User: The target is the Lcl C-terminal domain-containing protein from Nitrospinota.

Target sequence: MEKPKSRFIKSDNGTIYDSQTSLTWKATDSYLDLEKEVTWDEAQEYAKQVNAENFGGHNDWRLPSFQEAASLYDEEKLNKDFKGGDIRMDSIFPPGAGNTTWTTEERGKEAQILFYINGCPYWYEKNDKTISHAVRLVRRG

Starting nanobody, numbered sequentially along its chain: QLQLVESGGGLVQAGGSMRLSCAASRNTVNYRMGWHRQAPGKQRELVAKIILSFTDYADSVKGRFTISRDNTKNTVYLQMNSLKVEDTAVYYCAAFNGTTNDLYWGQGTQVTVSS

This is the structural model for those sequences.
């Protein structure tokens, strides 16, 4: 087929393939699944459970790198977070997700998030329950 | 598309136990499964939910009810212990697909707790 394909391909198994990066994303993030925010440590446990269930037929789900998370940020796209606020992510992803994702970037007691409102990184303590976030899991392929 | 069939309801004395089952027509790994209940004259309320291995419960049932699933049988369970008269309700199984935003309900099973 010579015609351009859509960047994102949603599957019935709860995954979204990104043809631009060759990454596969879990369609629902941790907030949509759990209806609460998570610490970085809890995000690791969430990934472990998604893998234990062989979600989407896969067992290699992980936190994204910052660059992988940033690939979903798009100033020209509009979606809604769990508070009804605007986030800059393609509407193929279900609305009502968290407005952040934890990433694999760490420094001491802190880990980095990507903020989908503005596309910027921020550092937060890994286990401070008073300032929690979400995580959107990814795998290659 | 997805069909849910509840079973296991009936009459039980206060302080007793009962297990409800919800058989799904296909695998529910991708779904948030839940039990809701509706007592006469009240709105339907969430009782318990499970997604992956994570569970959550209404305050009124914490410590007494346990939700679980057996993916090999496409079945979700609600174990109800230390039943109270106020637990009397029609109990509904629900399945929510967060990817498609589809919500499916069973037809319900009556639980009656006598004093």
């Amino acid at each position: 087929m010579e015609k351009p394909k859509s960047r994102f391909i949603k599957s019935d198994n709860g995954t979204i393939y990104d043809s631009q990066t060759s990454l596969t994303w879990k369609a629902t993030d941790s907030y949509l699944d759990l209806e609460k925010e998570v610490t970085w440590d809890e995000a690791q446990e969430y990934a472990k459970q998604v893998n234990a269930e062989n979600f989407g037929g896969h067992n290699d789900w992980r936190l994204p790198s910052f660059q992988e998370a940033a690939s979903l940020y798009d100033e020209e796209k509009l979606n809604k977070d769990f508070k009804g606020g605007d986030i800059r992510m393609d509407s193929i992803f279900p609305p009502g997700a968290g407005n952040t994702t934890w990433t694999t970037e760490e420094r001491g007691k802190e880990a980095q998030i990507l903020f989908y409102i503005n596309g910027c990184p921020y550092w937060y303590e890994k286990n401070d329950k008073t300032i929690s976030h979400a995580v959107r899991l990814v795998r290659r392929g | 598309q997805l069909q849910l069939v509840e079973s296991g309801g009936g009459l039980v004395q206060a302080g007793g136990s009962m297990r409800l089952s919800c058989a799904a027509s296909r695998n529910t790994v991708n779904y948030r499964m839940g039990w809701h209940r509706q007592a006469p004259g009240k709105q339907r309320e969430l009782v318990a939910k499970i997604i992956l291995s994570f569970t959550d419960y209404a305050d009124s049932v914490k410590g007494r009810f346990t939700i679980s699933r057996d993916n090999t049988k496409n079945t979700v369970y609600l174990q109800m212990n230390s039943l109270k008269v106020e637990d009397t309700a029609v109990y509904y199984c629900a399945a929510f697909n967060g990817t498609t935003n589809d919500l499916y309900w069973g037809q319900g099973t009556q639980v009656t707790v006598s004093s």

Reply: All structures and binding outcomes here come from computation, not measurement.

User: In the first step, how would changing the binder's isoleucine 51 to lysine and phenylalanine 54 to asparagine affect engagement with the target?

Reply: It is predicted to weaken engagement greatly. In the starting CDR2 loop, Ile51 rests against target Asp33, and Phe54 against target Leu34, Glu45, Tyr46 and Gln49. The variant cannot be placed reliably, but two polar replacements plausibly give up that nonpolar packing.

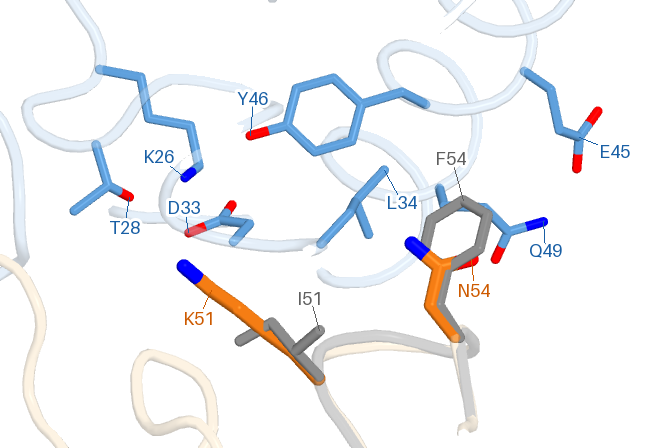
Isoleucine 51 to lysine and phenylalanine 54 to asparagine, overlaid on the earlier pose, with old side chains gray, new ones orange and target residues, including Asp33 and Tyr46, blue. These views use one predicted model apiece and draw its polar contacts as dashes; the discussion ignores those that don't recur across predictions.

User: Explain briefly how lysine 49 to histidine, isoleucine 51 to histidine and glycine 98 to isoleucine change binding.

Reply: They erode predicted binding severely. Lys49 in CDR2 forms a salt bridge with target Glu35, which a shorter, mostly neutral histidine would struggle to keep. Ile51 also goes, and CDR3 gains bulk where Gly98 grazes target Thr28 and Pro94. Without a dependable structure, the cause stays open.

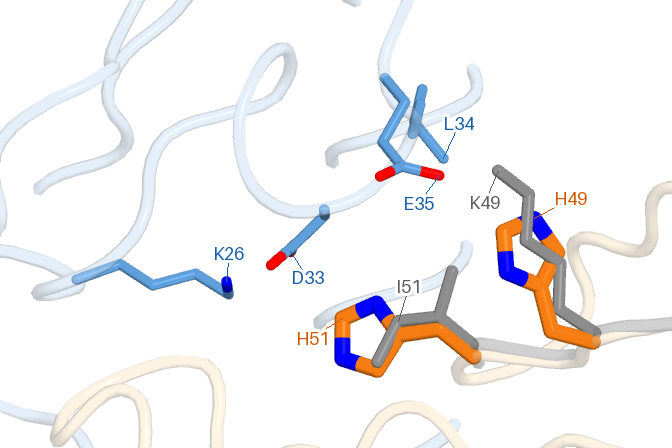
Lysine 49 and isoleucine 51 to histidine, overlaid on the earlier pose near target Asp33 and Glu35.

User: Predict the effect of leucine 52 to threonine and serine 53 to threonine on complex formation.

Reply: Complex formation is predicted to be strongly disfavoured. In CDR2, Leu52 lies against Tyr46, Val50 and Glu53 on a target helix, while Ser53 hydrogen-bonds to target Gln49. The new contacts are uncertain, though threonine may be too short and polar to replace leucine.

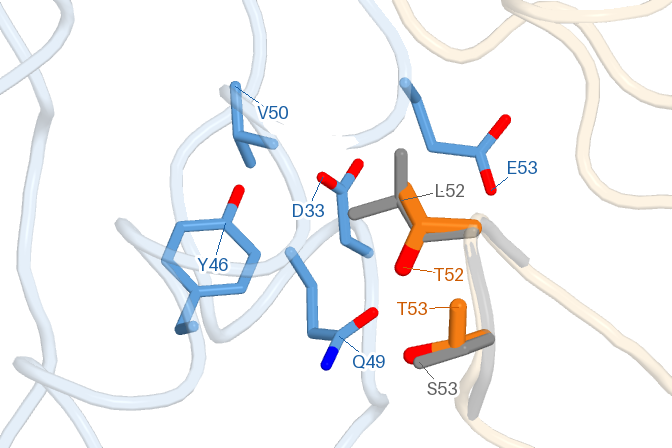
Leucine 52 and serine 53 to threonine, overlaid on the earlier pose near target Gln49 and Val50.

User: Is the variant with leucine 52 to histidine and threonine 99 to tyrosine worse at binding than the running best?

Reply: Yes, it is predicted to be worse. Histidine brings polarity to Leu52's spot beside target Val50, and tyrosine adds a large ring where Thr99 in CDR3 meets target Lys10 and Ala27. Either could hurt, and no clear binding arrangement emerges.

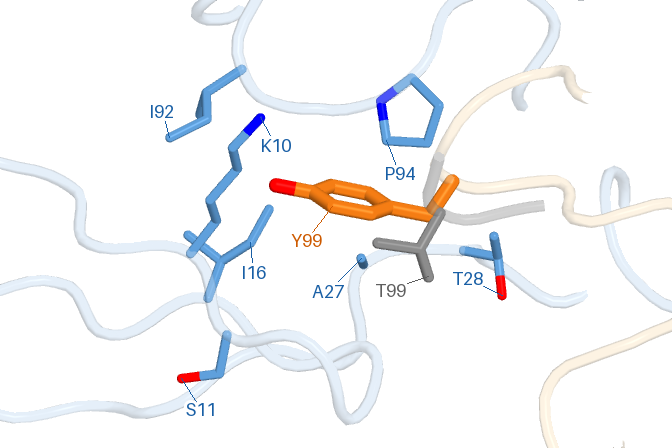
Threonine 99 to tyrosine, with target Lys10, Ala27 and Pro94.

User: Do isoleucine 51 to arginine, phenylalanine 54 to leucine and glycine 98 to threonine weaken binding?

Reply: Yes, predicted binding falls sharply. Arginine might seem a good partner for target Asp33, which Ile51 touches, but a salt bridge needs suitable geometry as well as charge. The binder also loses Phe54's ring and Gly98's flexibility, and its placement becomes uncertain.

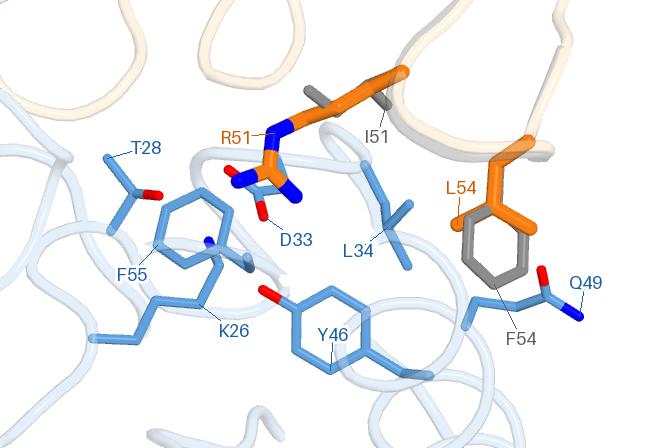
Isoleucine 51 to arginine and phenylalanine 54 to leucine, overlaid on the earlier pose near target Asp33 and Tyr46.

User: Summarise the binding consequence of isoleucine 51 to valine with phenylalanine 54 to leucine.

Reply: Greatly reduced binding is predicted. Both side chains stay hydrophobic but shrink, one facing target Asp33 and the other the patch around target Leu34 and Tyr46. Their new contacts are unresolved, but the result suggests that size and shape matter alongside hydrophobicity.

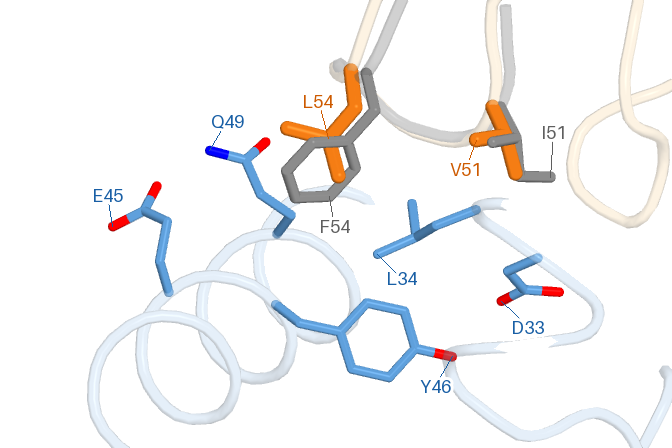
Isoleucine 51 to valine and phenylalanine 54 to leucine, with target Asp33, Leu34 and Tyr46.

User: How would isoleucine 51 to histidine and phenylalanine 54 to arginine change engagement?

Reply: They are expected to weaken it greatly. Target Glu45 offers a negative charge beside binder Phe54, yet target Leu34 and Tyr46 probably suit a neutral ring better than arginine. Histidine may also disturb the contact with target Asp33. No trustworthy complex is available to check either idea.

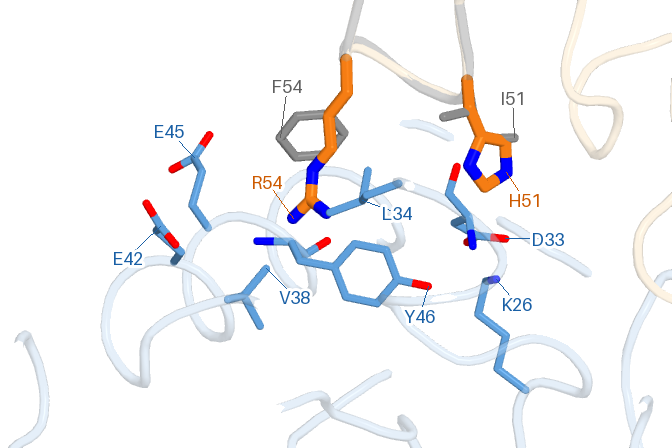
Isoleucine 51 to histidine and phenylalanine 54 to arginine, overlaid on the earlier pose near target Asp33 and Glu45.

User: What do asparagine 30 to phenylalanine and serine 53 to threonine do to binding?

Reply: They erode modelled binding. Asn30 in CDR1 hydrogen-bonds to the backbone of target Asn13 and leans on target Phe55. A bulky ring may not fit there, or threonine's extra methyl may crowd target Gln49. The variant's geometry is too uncertain to tell.

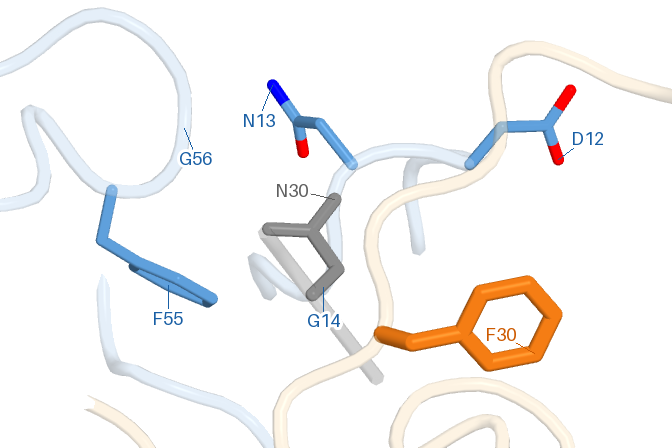
Asparagine 30 to phenylalanine, with target Asn13 and Phe55.

User: What happens to complex formation with asparagine 30 to glycine, leucine 52 to phenylalanine and threonine 99 to glutamate?

Reply: It is predicted to be strongly favoured, and this variant replaces the start as the running best. Phe52 keeps leucine's contacts with target Val50 and Glu53, and trades target Tyr46 for Lys26 and Phe55. Glu99 stays against target Lys10 and Ala27, reaches Pro94 and forms a salt bridge with that lysine. Gly30 loses the hydrogen bond to target Asn13 and only skims Asp33 and Phe55. The new ring plausibly fills its site better, but the three changes share the credit.

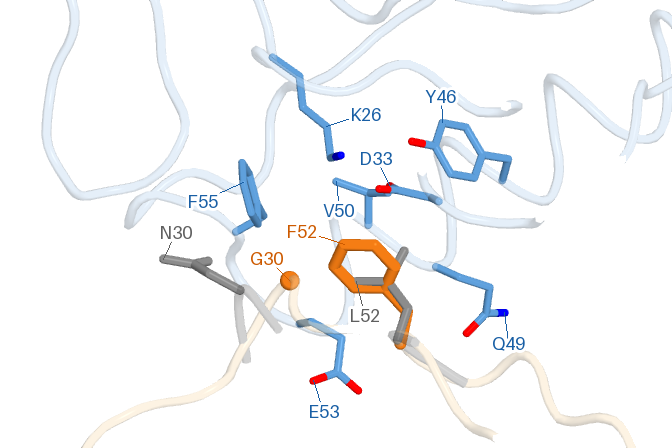
Leucine 52 to phenylalanine and asparagine 30 to glycine, with target Lys26, Val50 and Phe55.

User: Is the variant with glycine 30 to leucine and arginine 32 to tyrosine worse than the running best?

Reply: Yes, its predicted binding is far worse. Arg32 in CDR1 hydrogen-bonds to the target backbone at Leu32 and Asp33 and pairs with target Glu35. Tyrosine cannot supply that charge, and leucine may crowd target Phe55, though neither can be positioned with confidence.

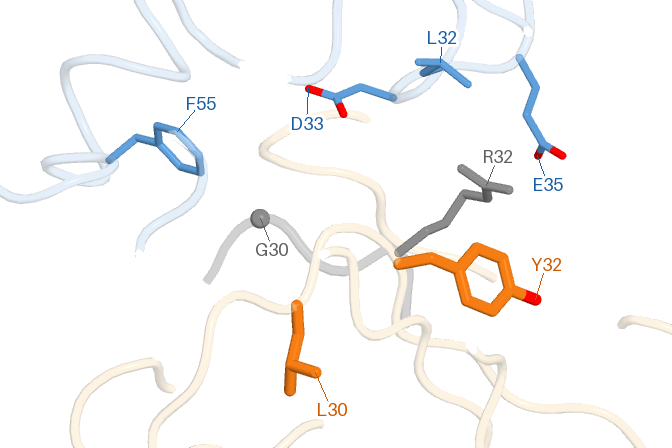
Glycine 30 to leucine and arginine 32 to tyrosine, overlaid on the earlier pose near target Glu35 and Phe55.

User: Do arginine 32 to asparagine and serine 53 to threonine weaken binding?

Reply: Yes, by a large computed margin. Asn32 keeps a hydrogen bond to the backbone of target Asp33, but loses the one to Leu32 and the salt bridge with Glu35. Thr53 engages target Gln49 much as serine does, so losing arginine is the likelier cause.

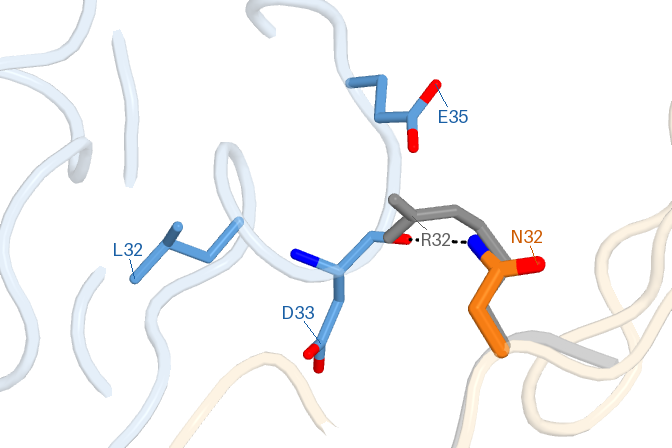
Arginine 32 to asparagine, with target Leu32, Asp33 and Glu35.

User: Summarise the consequence of arginine 32 to histidine, phenylalanine 52 to valine and phenylalanine 54 to valine.

Reply: Much reduced binding is expected, with no settled arrangement. This step removes a charged partner of target Glu35 and both rings lying along the target helix that carries Tyr46 and Val50. Small valines probably leave much of that surface uncovered.

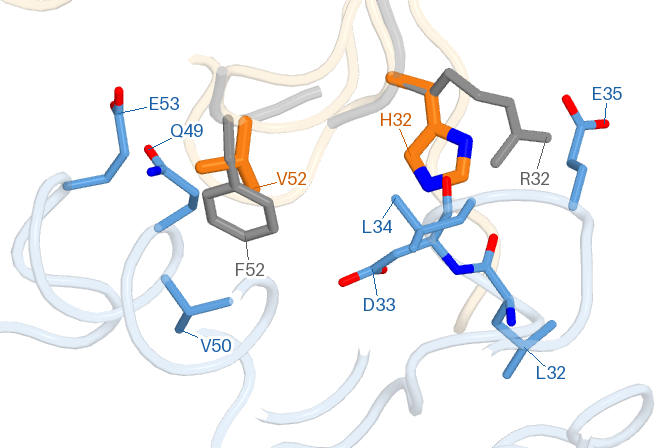
Arginine 32 to histidine and phenylalanine 52 to valine, overlaid on the earlier pose near target Glu35 and Val50.

User: How would glycine 98 to proline and glutamate 99 to alanine change engagement?

Reply: They strengthen predicted engagement, and both join the running best. Pro98 settles against target Thr28, which glycine only brushes. Ala99 gives up the salt bridge with target Lys10 and makes only faint contacts, so that bridge appears dispensable. Proline may help by adding packing and stiffening CDR3, although its effect is not isolated.

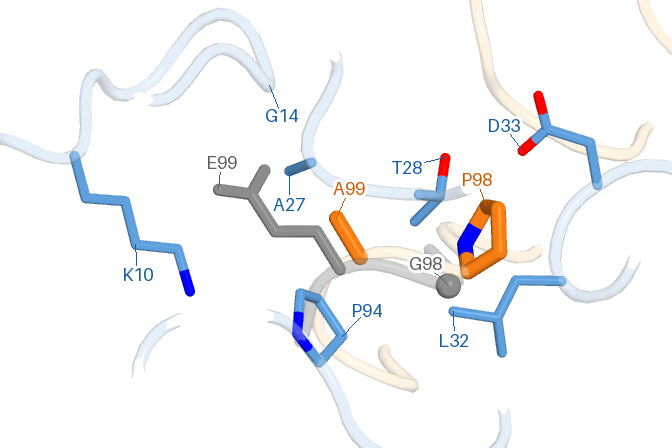
Glycine 98 to proline and glutamate 99 to alanine, with target Lys10, Thr28 and Pro94.

User: Explain briefly how lysine 49 to threonine and phenylalanine 54 to leucine change binding.

Reply: They erode computed binding heavily. Thr49 loses the salt bridge with target Glu35 and finds no lasting partner. Leu54 still meets target Leu34, Tyr46 and Gln49, but no longer reaches Glu45. Either loss could matter.

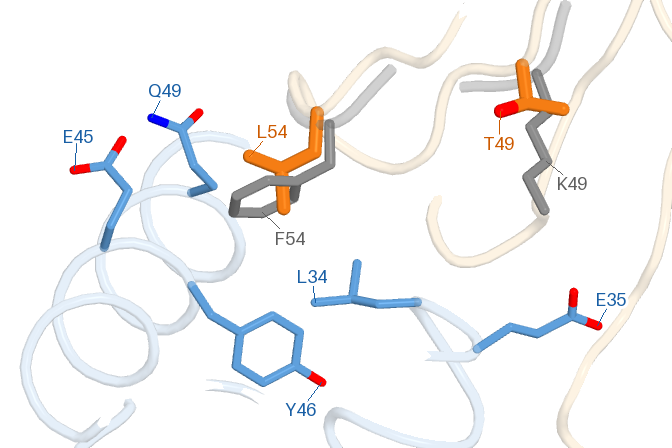
Lysine 49 to threonine and phenylalanine 54 to leucine, with target Glu35, Glu45 and Tyr46.

User: Predict the effect of valine 29 to tyrosine and phenylalanine 52 to glutamate on complex formation.

Reply: It is predicted to be strongly disfavoured. Val29 in CDR1 and Phe52 both touch target Phe55. The variant has no reliable placement, but glutamate would bring negative charge beside target Val50 and Glu53, which nearby Lys26 may not offset. Tyrosine could also be too large.

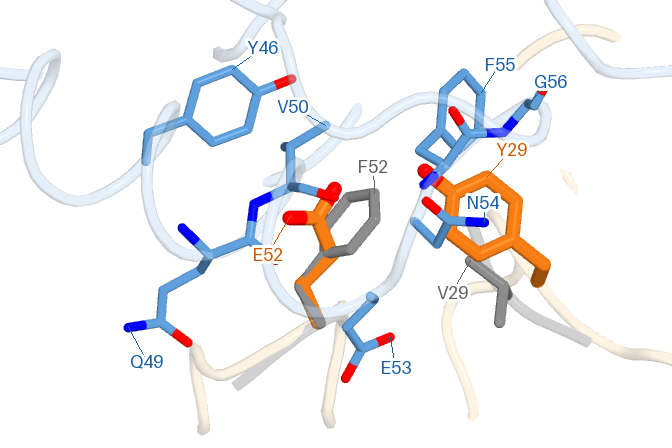
Valine 29 to tyrosine and phenylalanine 52 to glutamate, overlaid on the earlier pose near target Glu53 and Phe55.

User: Is the variant with phenylalanine 52 to serine, serine 53 to lysine and phenylalanine 54 to leucine worse than the running best?

Reply: Yes, it is predicted to bind far worse. This CDR2 stretch covers the target helix from Glu45 to Glu53. Removing both rings and placing a long lysine by target Gln49 probably undoes that fit, though the new contacts are unknown.

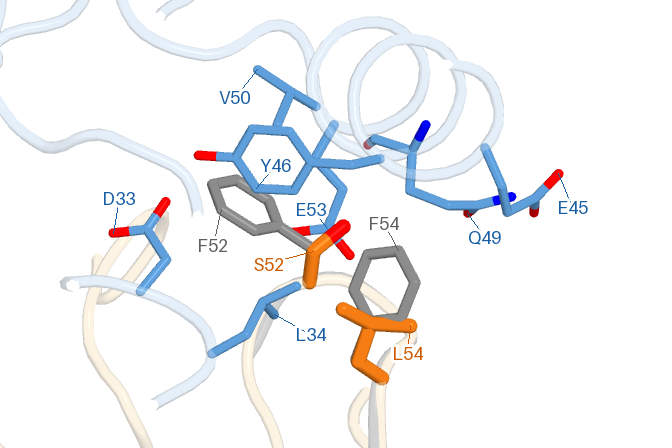
Phenylalanine 52 to serine and phenylalanine 54 to leucine, overlaid on the earlier pose near target Tyr46 and Val50.

User: Do glycine 30 to methionine, arginine 32 to glutamate and phenylalanine 52 to histidine weaken binding?

Reply: Yes, modelled binding drops steeply, leaving no convincing complex. Glutamate would likely repel target Glu35, which Arg32 attracts. Histidine is more polar than the ring it replaces against target Val50, and methionine adds bulk near target Phe55.

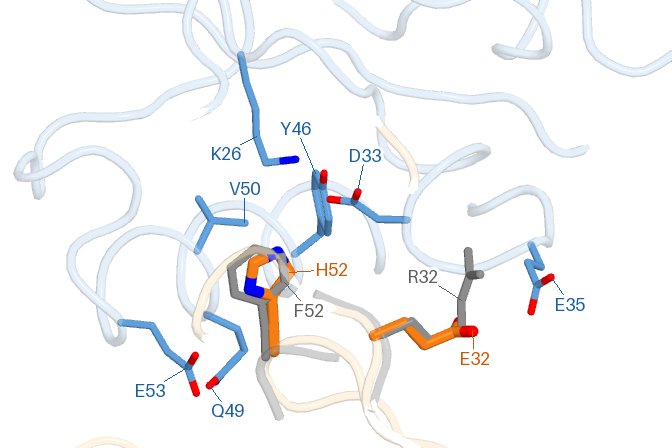
Arginine 32 to glutamate and phenylalanine 52 to histidine, overlaid on the earlier pose near target Glu35 and Val50.

User: Summarise the consequence of serine 53 to glycine with leucine 103 to alanine.

Reply: Enhanced binding is predicted, and both changes enter the running best. Gly53 drops the hydrogen bond and packing with target Gln49 and just grazes target Glu53, while binder Phe52 gains contact with target Asp33. Glycine may let CDR2 settle more closely. Position 103 in CDR3 has no stable target contact before or after, so contacts do not explain any part it plays.

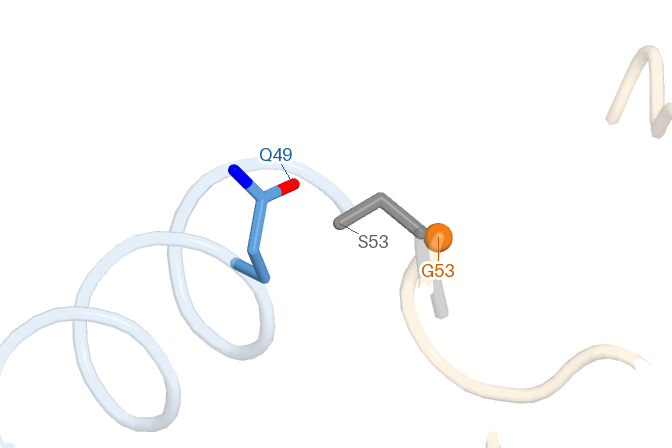
Serine 53 to glycine, with target Gln49.

User: Which design ranks best overall?

Reply: The best is this one: QLQLVESGGGLVQAGGSMRLSCAASRNTVGYRMGWHRQAPGKQRELVAKIIFGFTDYADSVKGRFTISRDNTKNTVYLQMNSLKVEDTAVYYCAAFNPATNDAYWGQGTQVTVSS

It differs from the start by Gly30, Phe52, Gly53, Pro98, Ala99 and Ala103. It is predicted to bind far better, with a confidently modelled interface.

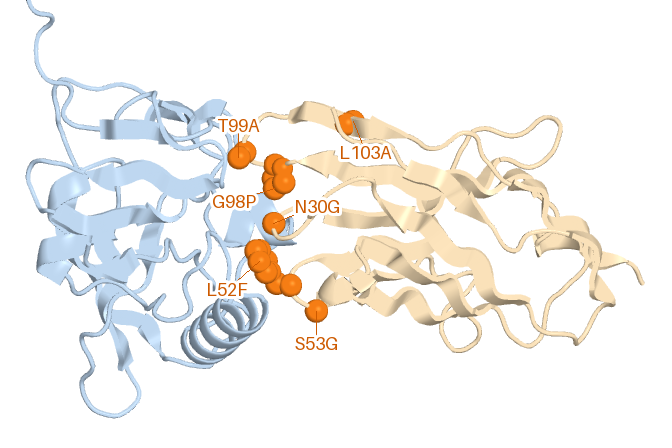
The whole final complex, target pale blue and binder pale orange, with side chains that differ from the start as orange spheres.

User: What does this target want from a binder?

Reply: The predictions favour aromatic packing beside a positively charged anchor. Binder Phe52 and Phe54 cover the target helix from Glu45 to Glu53, along with nearby Leu34 and Phe55. Binder Arg32 and Lys49 both pair with target Glu35, and the arginine also holds the target backbone. Around this core, binder Ile51 meets target Asp33, Val29 meets target Phe55, Pro98 meets target Thr28 and Leu32, and framework Asn71 hydrogen-bonds to target Glu53. Small residues suit binder positions 30, 53 and 99, even at the cost of a hydrogen bond or salt bridge.

The predictions disfavour removing the positive charge at binder position 32 or 49, putting smaller or polar side chains at 51, 52 or 54, and adding bulk at 30 or 53. Because every step combines changes, each of these preferences is an inference.